The starting design is a 67-residue helical minibinder set against a putative PIN family toxin from Chloroflexota.

Target sequence: MKVILDANVYVSYLLGRRSMGSVTQVVETCMANPQIELIVPPELLDEIRRTLLAKPYLRSRISSEDRTNLHDALVLIAHIPTPLAEILPLSRDPKDDYLLAHGLIEQVDYLVTGDDDLLALQRIDDLKIVSVPSFQSVLHNEIG

Starting binder sequence: QSEEEEFEELFDALFEKLKKYGYPDNYSIYYFLKKLYNEYKEEENSERKEIMYRFLKNLLRRILKKL

Computed backbone of the complex, before any changes:
Amino acid sequence: MKVILDANVYVSYLLGRRSMGSVTQVVETCMANPQIELIVPPELLDEIRRTLLAKPYLRSRISSEDRTNLHDALVLIAHIPTPLAEILPLSRDPKDDYLLAHGLIEQVDYLVTGDDDLLALQRIDDLKIVSVPSFQSVLHNEIG
Amino acid sequence: QSEEEEFEELFDALFEKLKKYGYPDNYSIYYFLKKLYNEYKEEENSERKEIMYRFLKNLLRRILKKL
Repeated sequence: MKVILDANVYVSYLLGRRSMGSVTQVVETCMANPQIELIVPPELLDEIRRTLLAKPYLRSRISSEDRTNLHDALVLIAHIPTPLAEILPLSRDPKDDYLLAHGLIEQVDYLVTGDDDLLALQRIDDLKIVSVPSFQSVLHNEIG
Repeated sequence: QSEEEEFEELFDALFEKLKKYGYPDNYSIYYFLKKLYNEYKEEENSERKEIMYRFLKNLLRRILKKL
């Protein structure tokens, strides 16, 4: 199963990683379960970093150590595809388009997001666009 | 084999692989996983402790396979 989690899913994980909430369970299952291939585009790593550094309330709650630890874990366990700028030299600019582009190129099964504009698409070809709670149900039904 | 002995073996294997492959910043992932293990040992809620056990054990095994 190939999965992309959006940047805000990882940010929410860092904010509440000691909870038993759906975000924590989804992220930790995707990181630890070998039946799940996490797809982490380079643009996604950059968006996570920029988001964590851009907002004072995130900087105050999430240490540079926690940010670095997540980054290093993802680099070690995830598949990191070629950046779109190297595939499509005339880059597209909308920030969420890279998730869809990599999702289709890498033949991803699920894009997990809280973004209502992405969720409204529901599906593009074989790419299913789902919320965190919906994806938690998918994991329980398909992974156990 | 006890859970403590199992984790000691996993962490020893991780340390030896990280040392052998010469990642200059490698010890950040080792110390991160040790931090998670210390949090697991300190957790008093049995349901959370079981979740933390499964996550940490599976994550360690997955990382060892990647190295």

The binder meets the target with its second and third helices. On helix 2, S28, I29 and F32 face the target's D72, A73 and N69, while K35 and E39 form salt bridges with the target's D66 and R17. Helix 3 runs from the target's M20, past A32, to L76 and I77, and the binder's R62 hydrogen bonds to the target backbone along the way. All structures and changes in binding described here come from computation, not from experiment.

## Mutant 1: F32L

F32L is predicted to bind worse than the starting design. Both phenylalanine and leucine rest against the target's N69 from helix 2, so the contacts alone do not explain the drop. Leucine may simply cover less surface than the flat ring. The start remains the working design.

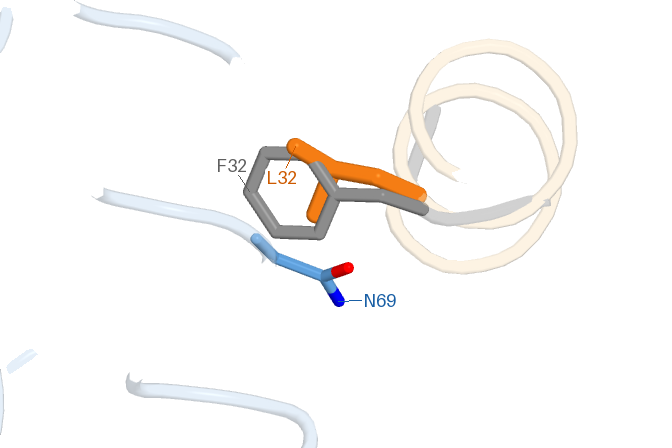
F32L beside the target's N69, with the old side chain in gray, the new one in orange and target residues in blue. Dashes in these pictures mark polar contacts in a single prediction; a bond that most other predictions lack is treated as absent in the text.

## Mutant 2: N58Y and K66S

With N58Y and K66S together, predicted binding is far weaker. On helix 3, N58 lies against the target's A32 and K66 against its I77, but the mutant cannot be placed on the target with any confidence. A bulky tyrosine might crowd the interface, or a short serine might give up useful contact. The two effects cannot be separated, and both replacements are dropped.

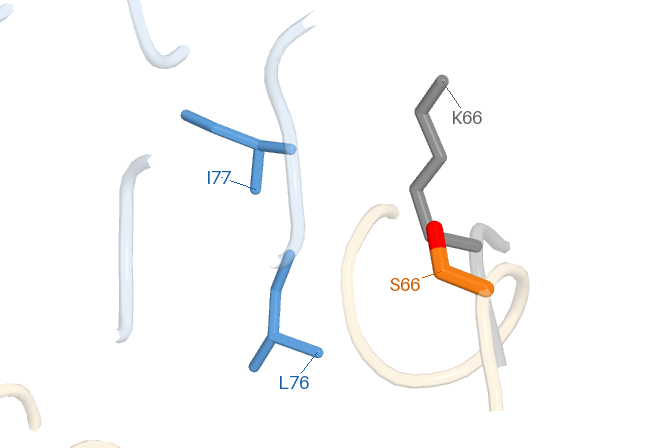
K66S, shown with the target's L76 and I77.

## Mutant 3: N58D

N58D leaves predicted binding essentially unchanged. Aspartate is close to asparagine in size and shape, and it sits against the target's A32 in the same way, so a negative charge seems tolerated here. Elsewhere, the binder's E39 gains a salt bridge to the target's R18, without evident benefit. The working design keeps N58.

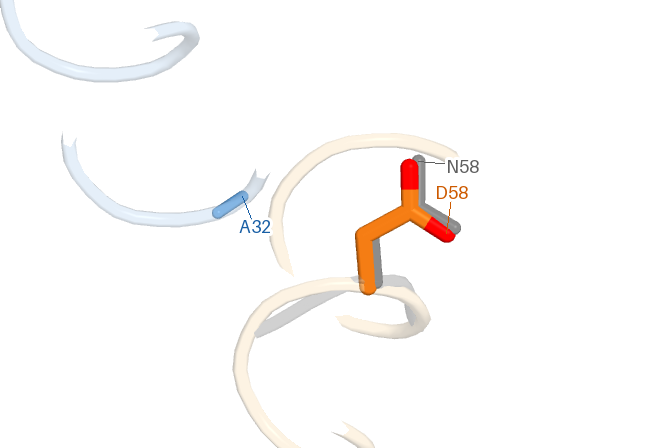
N58D next to the target's A32.

## Mutant 4: I51M

I51M is predicted to improve binding. Isoleucine at this helix 3 position touches the target's M20, and methionine keeps that contact while also reaching the target's Q25. Its longer, unbranched side chain probably follows the surface more easily. A salt bridge also appears between the binder's K35 and the target's E65. This mutant becomes the working design.

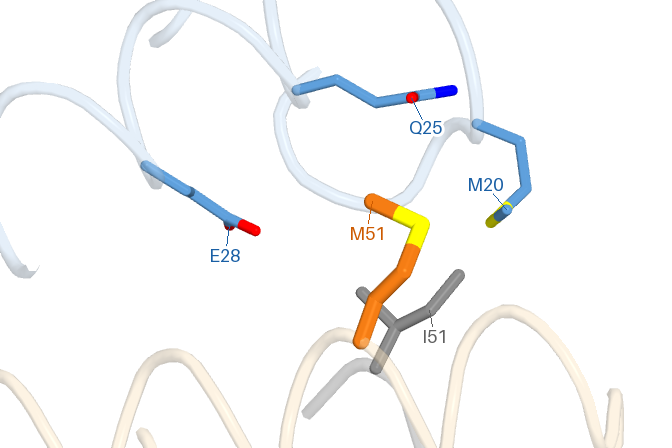
I51M with the target's M20, Q25 and E28.

## Mutant 5: S28G and I29A

The pair S28G and I29A is predicted to bind better. The binder's S28 hydrogen bonds to the target's D72, and glycine now does so through its backbone. Alanine keeps isoleucine's contact with the target's A73 and adds L76.

The binder's F32 also gains the target's M31 and L70, and F55 gains M31, although the K35 bridge to E65 and the contact of I63 with L76 disappear. Smaller side chains plausibly let helix 2 settle closer, seating the F32 ring more deeply. Neither replacement can be credited alone, and both join the working design.

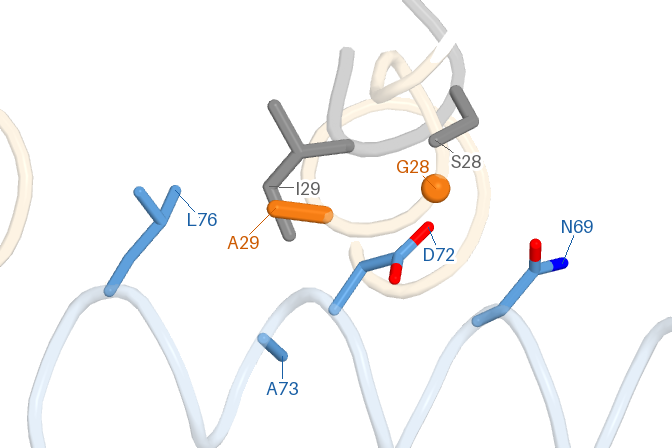
I29A and S28G facing the target's N69, D72, A73 and L76.

## Mutant 6: F32Y and N58S

Predicted binding is reduced by F32Y with N58S. In the working design, F32 nestles among the target's Y13, M31, N69, L70 and A73. Tyrosine hydrogen bonds to Y13 but loses L70, and the binder's F55 loses the target's M31. Position 58 only grazes the target's A32 before and after. The added hydroxyl may shift the ring in a largely nonpolar pocket, though N58S could contribute too. Neither is kept.

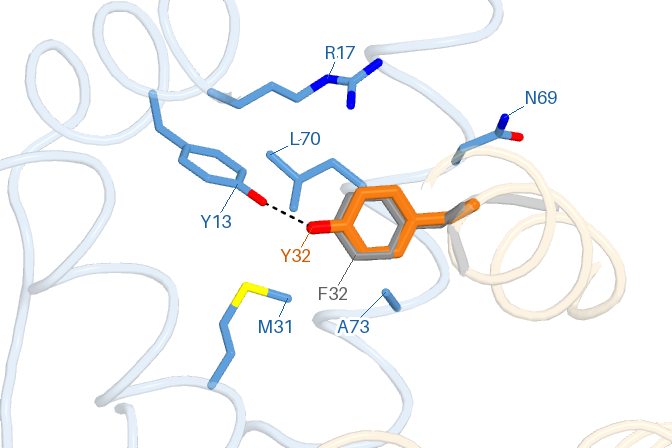
F32Y among the target's Y13, R17, M31, N69, L70 and A73.

## Mutant 7: F32L and K66E

Combining F32L with K66E is predicted to impair binding. Of the ring's partners on the target, leucine retains only N69. The binder's K66 lies along the target's I77 and hydrogen bonds to its backbone, whereas glutamate cannot donate that bond and just brushes L76. The binder's A29 and F55 also lose the target's L76 and M31, respectively. Either replacement could be responsible, and the working design stands.

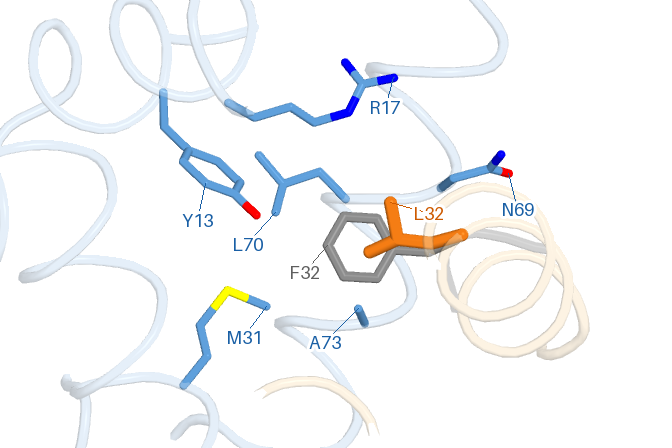
F32L with the target's Y13, R17, M31, N69, L70 and A73.

## Mutant 8: G28E and F32S

For G28E with F32S, predicted binding is about the same. Glutamate gives up the backbone hydrogen bond to the target's D72 and hardly meets that residue. Serine abandons the nonpolar pocket but hydrogen bonds to the target's N69 and D72, while the binder's K35 switches its salt bridge from D66 to E65.

New polar contacts may make up for the missing ring, so phenylalanine is apparently not the only workable choice at position 32. The pair offers no gain and is not carried forward.

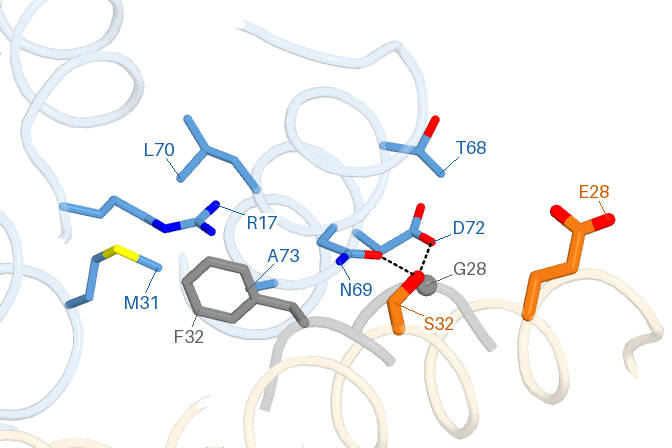
F32S and G28E near the target's R17, M31, T68, N69, L70, D72 and A73.

## Mutant 9: R48K and I63M

Predicted binding is stronger with R48K and I63M, at opposite ends of helix 3. The binder's R48 hydrogen bonds to the backbone of the target's R17, touches M20 and forms a salt bridge with E28. Lysine keeps M20, loses the bridge and bonds to the backbone of R18 instead, close to that residue's positive charge.

At position 63, isoleucine touches only the target's I77, while methionine spans A73, L76 and I77. The binder's L67 gains L76 as A29 loses A73 and L76. Better coverage of this hydrophobic patch is a plausible cause, but neither replacement is tested alone. Both enter the working design.

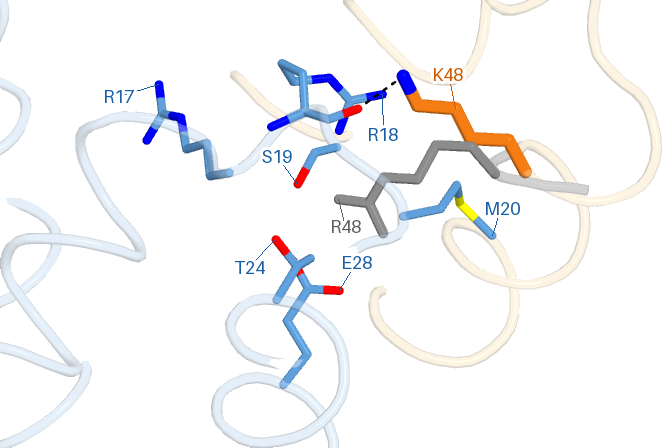
R48K with the target's R17, R18, S19, M20, T24 and E28.

## Mutant 10: F32L

Made alone in the current working design, F32L is predicted to bind far worse. Leucine holds on to the target's N69 but loses Y13, M31, L70 and A73. On helix 3, M51 also loses the target's M20, and L59 loses A32. Leucine seems unable either to fill the pocket as the ring does or to offer serine's hydrogen bonds, so hydrophobic character alone is not enough. F32 stays.

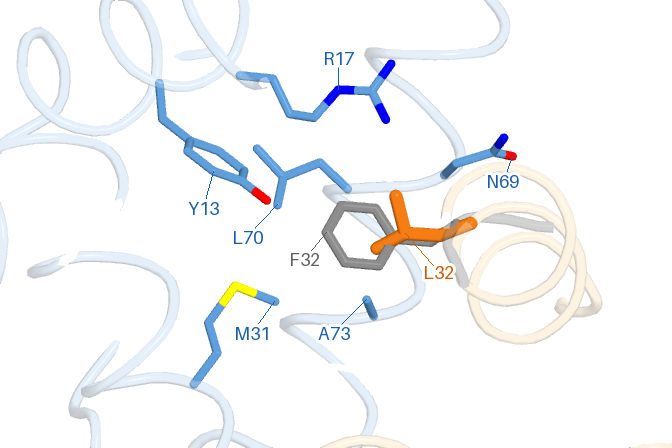
F32L set against the target's Y13, R17, M31, N69, L70 and A73.

## Mutant 11: A29G and M52Q

Predicted binding hardly changes with A29G and M52Q. The binder's A29 rests on the target's D72, while glycine only skims N69, D72 and A73. M52 has just a slight contact with the target's R18, and glutamine has no lasting one. New contacts from the binder's Y27 to D72 and from L36 to R17 may offset these small losses. Neither replacement is adopted.

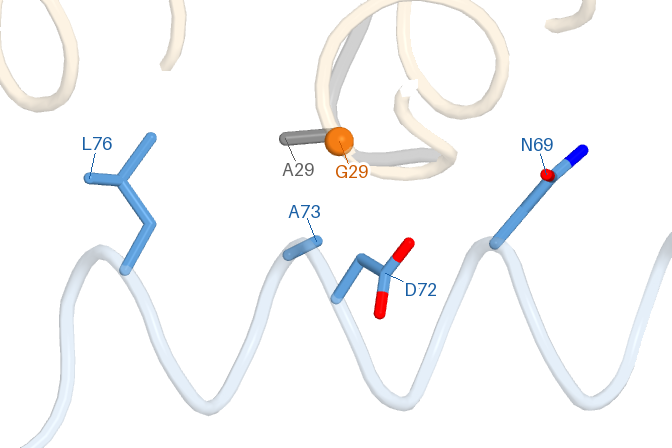
A29G opposite the target's N69, D72, A73 and L76.

## Mutant 12: A29M

A29M gives much weaker predicted binding. Methionine still touches the target's D72, but the binder's G28 loses its hydrogen bond to that residue, and F32 loses the target's Y13 and M31. A long side chain probably props helix 2 away from the surface, which fits the better showing of designs with alanine or glycine here. The working design keeps A29.

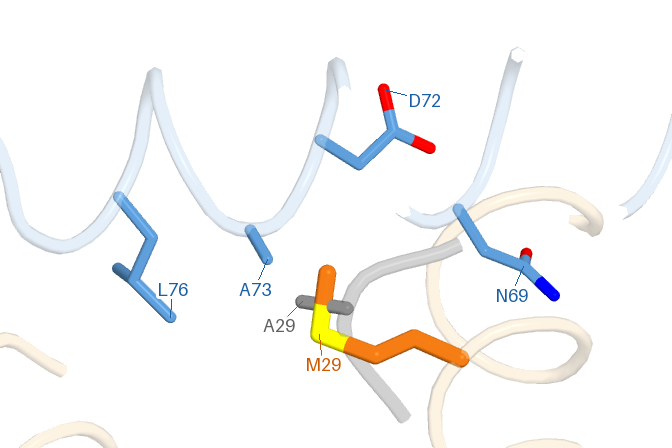
A29M opposite the target's N69, D72, A73 and L76.

## Mutant 13: L59Y

L59Y is predicted to impair binding severely. From helix 3, leucine contacts the target's M31, A32 and I77. Tyrosine keeps these and adds A73, including a hydrogen bond to its backbone. The binder's L18 and A29 also gain contacts, but M63 loses the target's A73 and L67 loses L76.

The contacts do not readily explain so large a drop. The ring may be too bulky for this space and disturb its neighbours. L59 is retained.

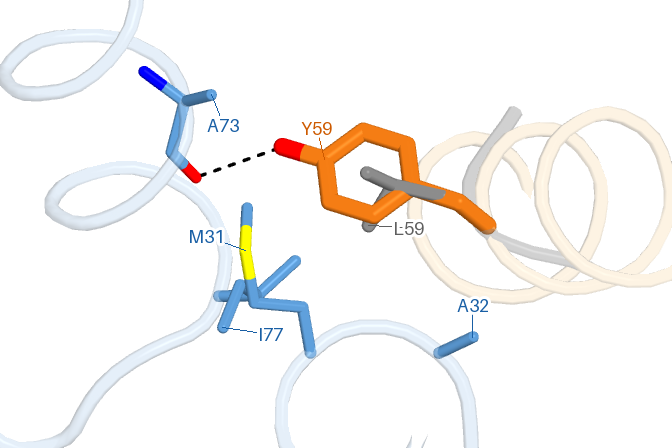
L59Y among the target's M31, A32, A73 and I77.

## Mutant 14: K35S

With K35S, predicted binding is much the same. On helix 2, lysine forms a salt bridge with the target's D66 but also lies against the positively charged R17. Serine makes only faint contact with R17, so an attraction and a repulsion vanish together and may roughly cancel. The working design keeps K35.

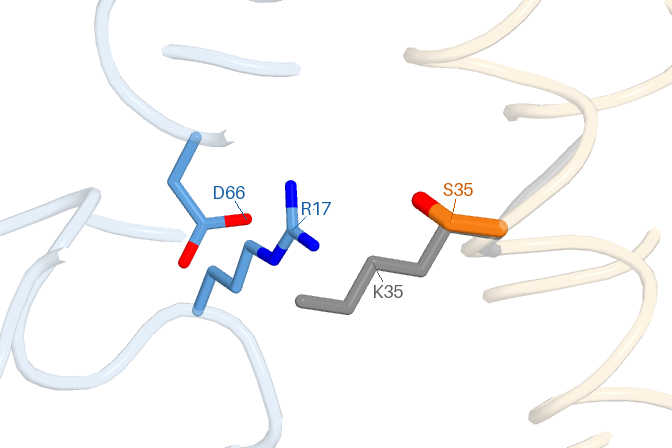
K35S with the target's R17 and D66.

## Mutant 15: Y27I

Y27I makes no clear difference to predicted binding. Both side chains only graze the target's D72 from helix 2, so the ring probably contributes little to the interface. The replacement is not kept.

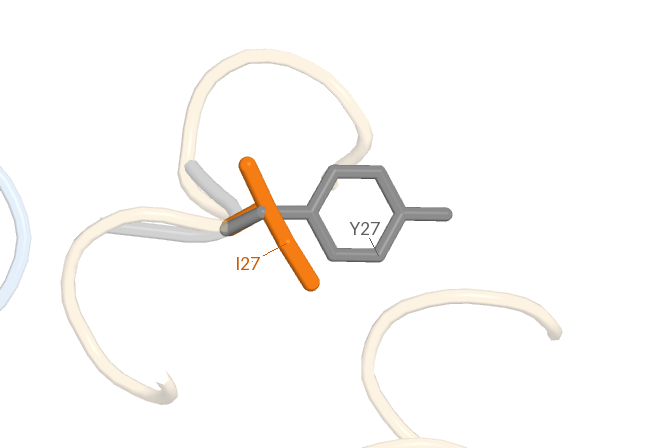
Y27I, with no target residue near enough to be drawn.

## Mutant 16: D25S

Predicted binding is also about unchanged by D25S, in the loop before helix 2. Aspartate has a marginal contact with the target's D72, and serine has no persistent one. The position seems too peripheral for its charge to matter much, and D25 stays.

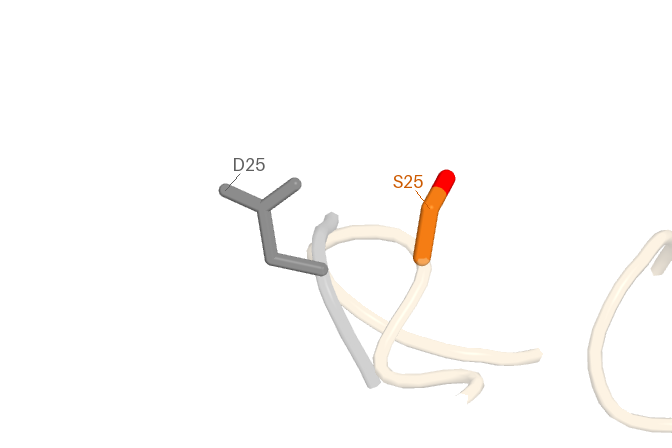
D25S, with the old binder laid onto the new pose and no target residue near enough to be drawn.

## What this target wants from a binder

The best design is mutant 9, which carries S28G, I29A, R48K, I51M and I63M. It is predicted to bind far better than the start, and its interface is modelled with confidence.

Final binder sequence: QSEEEEFEELFDALFEKLKKYGYPDNYGAYYFLKKLYNEYKEEENSEKKEMMYRFLKNLLRRMLKKL

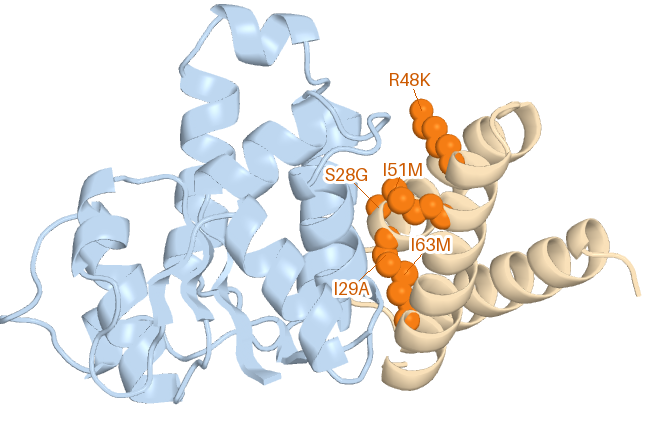
The whole final complex, with the target in pale blue, the binder in pale orange and side chains that differ from the start as orange spheres.

On helix 2, the predictions favor small residues at positions 28 and 29, near the target's D72, and phenylalanine at 32, among its Y13, M31, N69, L70 and A73. Serine at 32 with glutamate at 28 is a tolerated alternative.

On helix 3, they favor methionine at 51, reaching the target's M20 and Q25, and methionine at 63, covering A73, L76 and I77, the latter tested only together with lysine at 48. Between them, the binder's F55 and L59 supply hydrophobic contact with the target's M31 and A32, and R62 bonds to the nearby backbone, although F55 and R62 are never varied.

The predictions argue against leucine at 32, methionine at 29 and tyrosine at 59, and against the pairs N58Y with K66S and F32Y with N58S. The replacements tried at 25, 27 and 35 matter little. Overall, they favor a close fit of both helices over added bulk or an isolated extra hydrogen bond.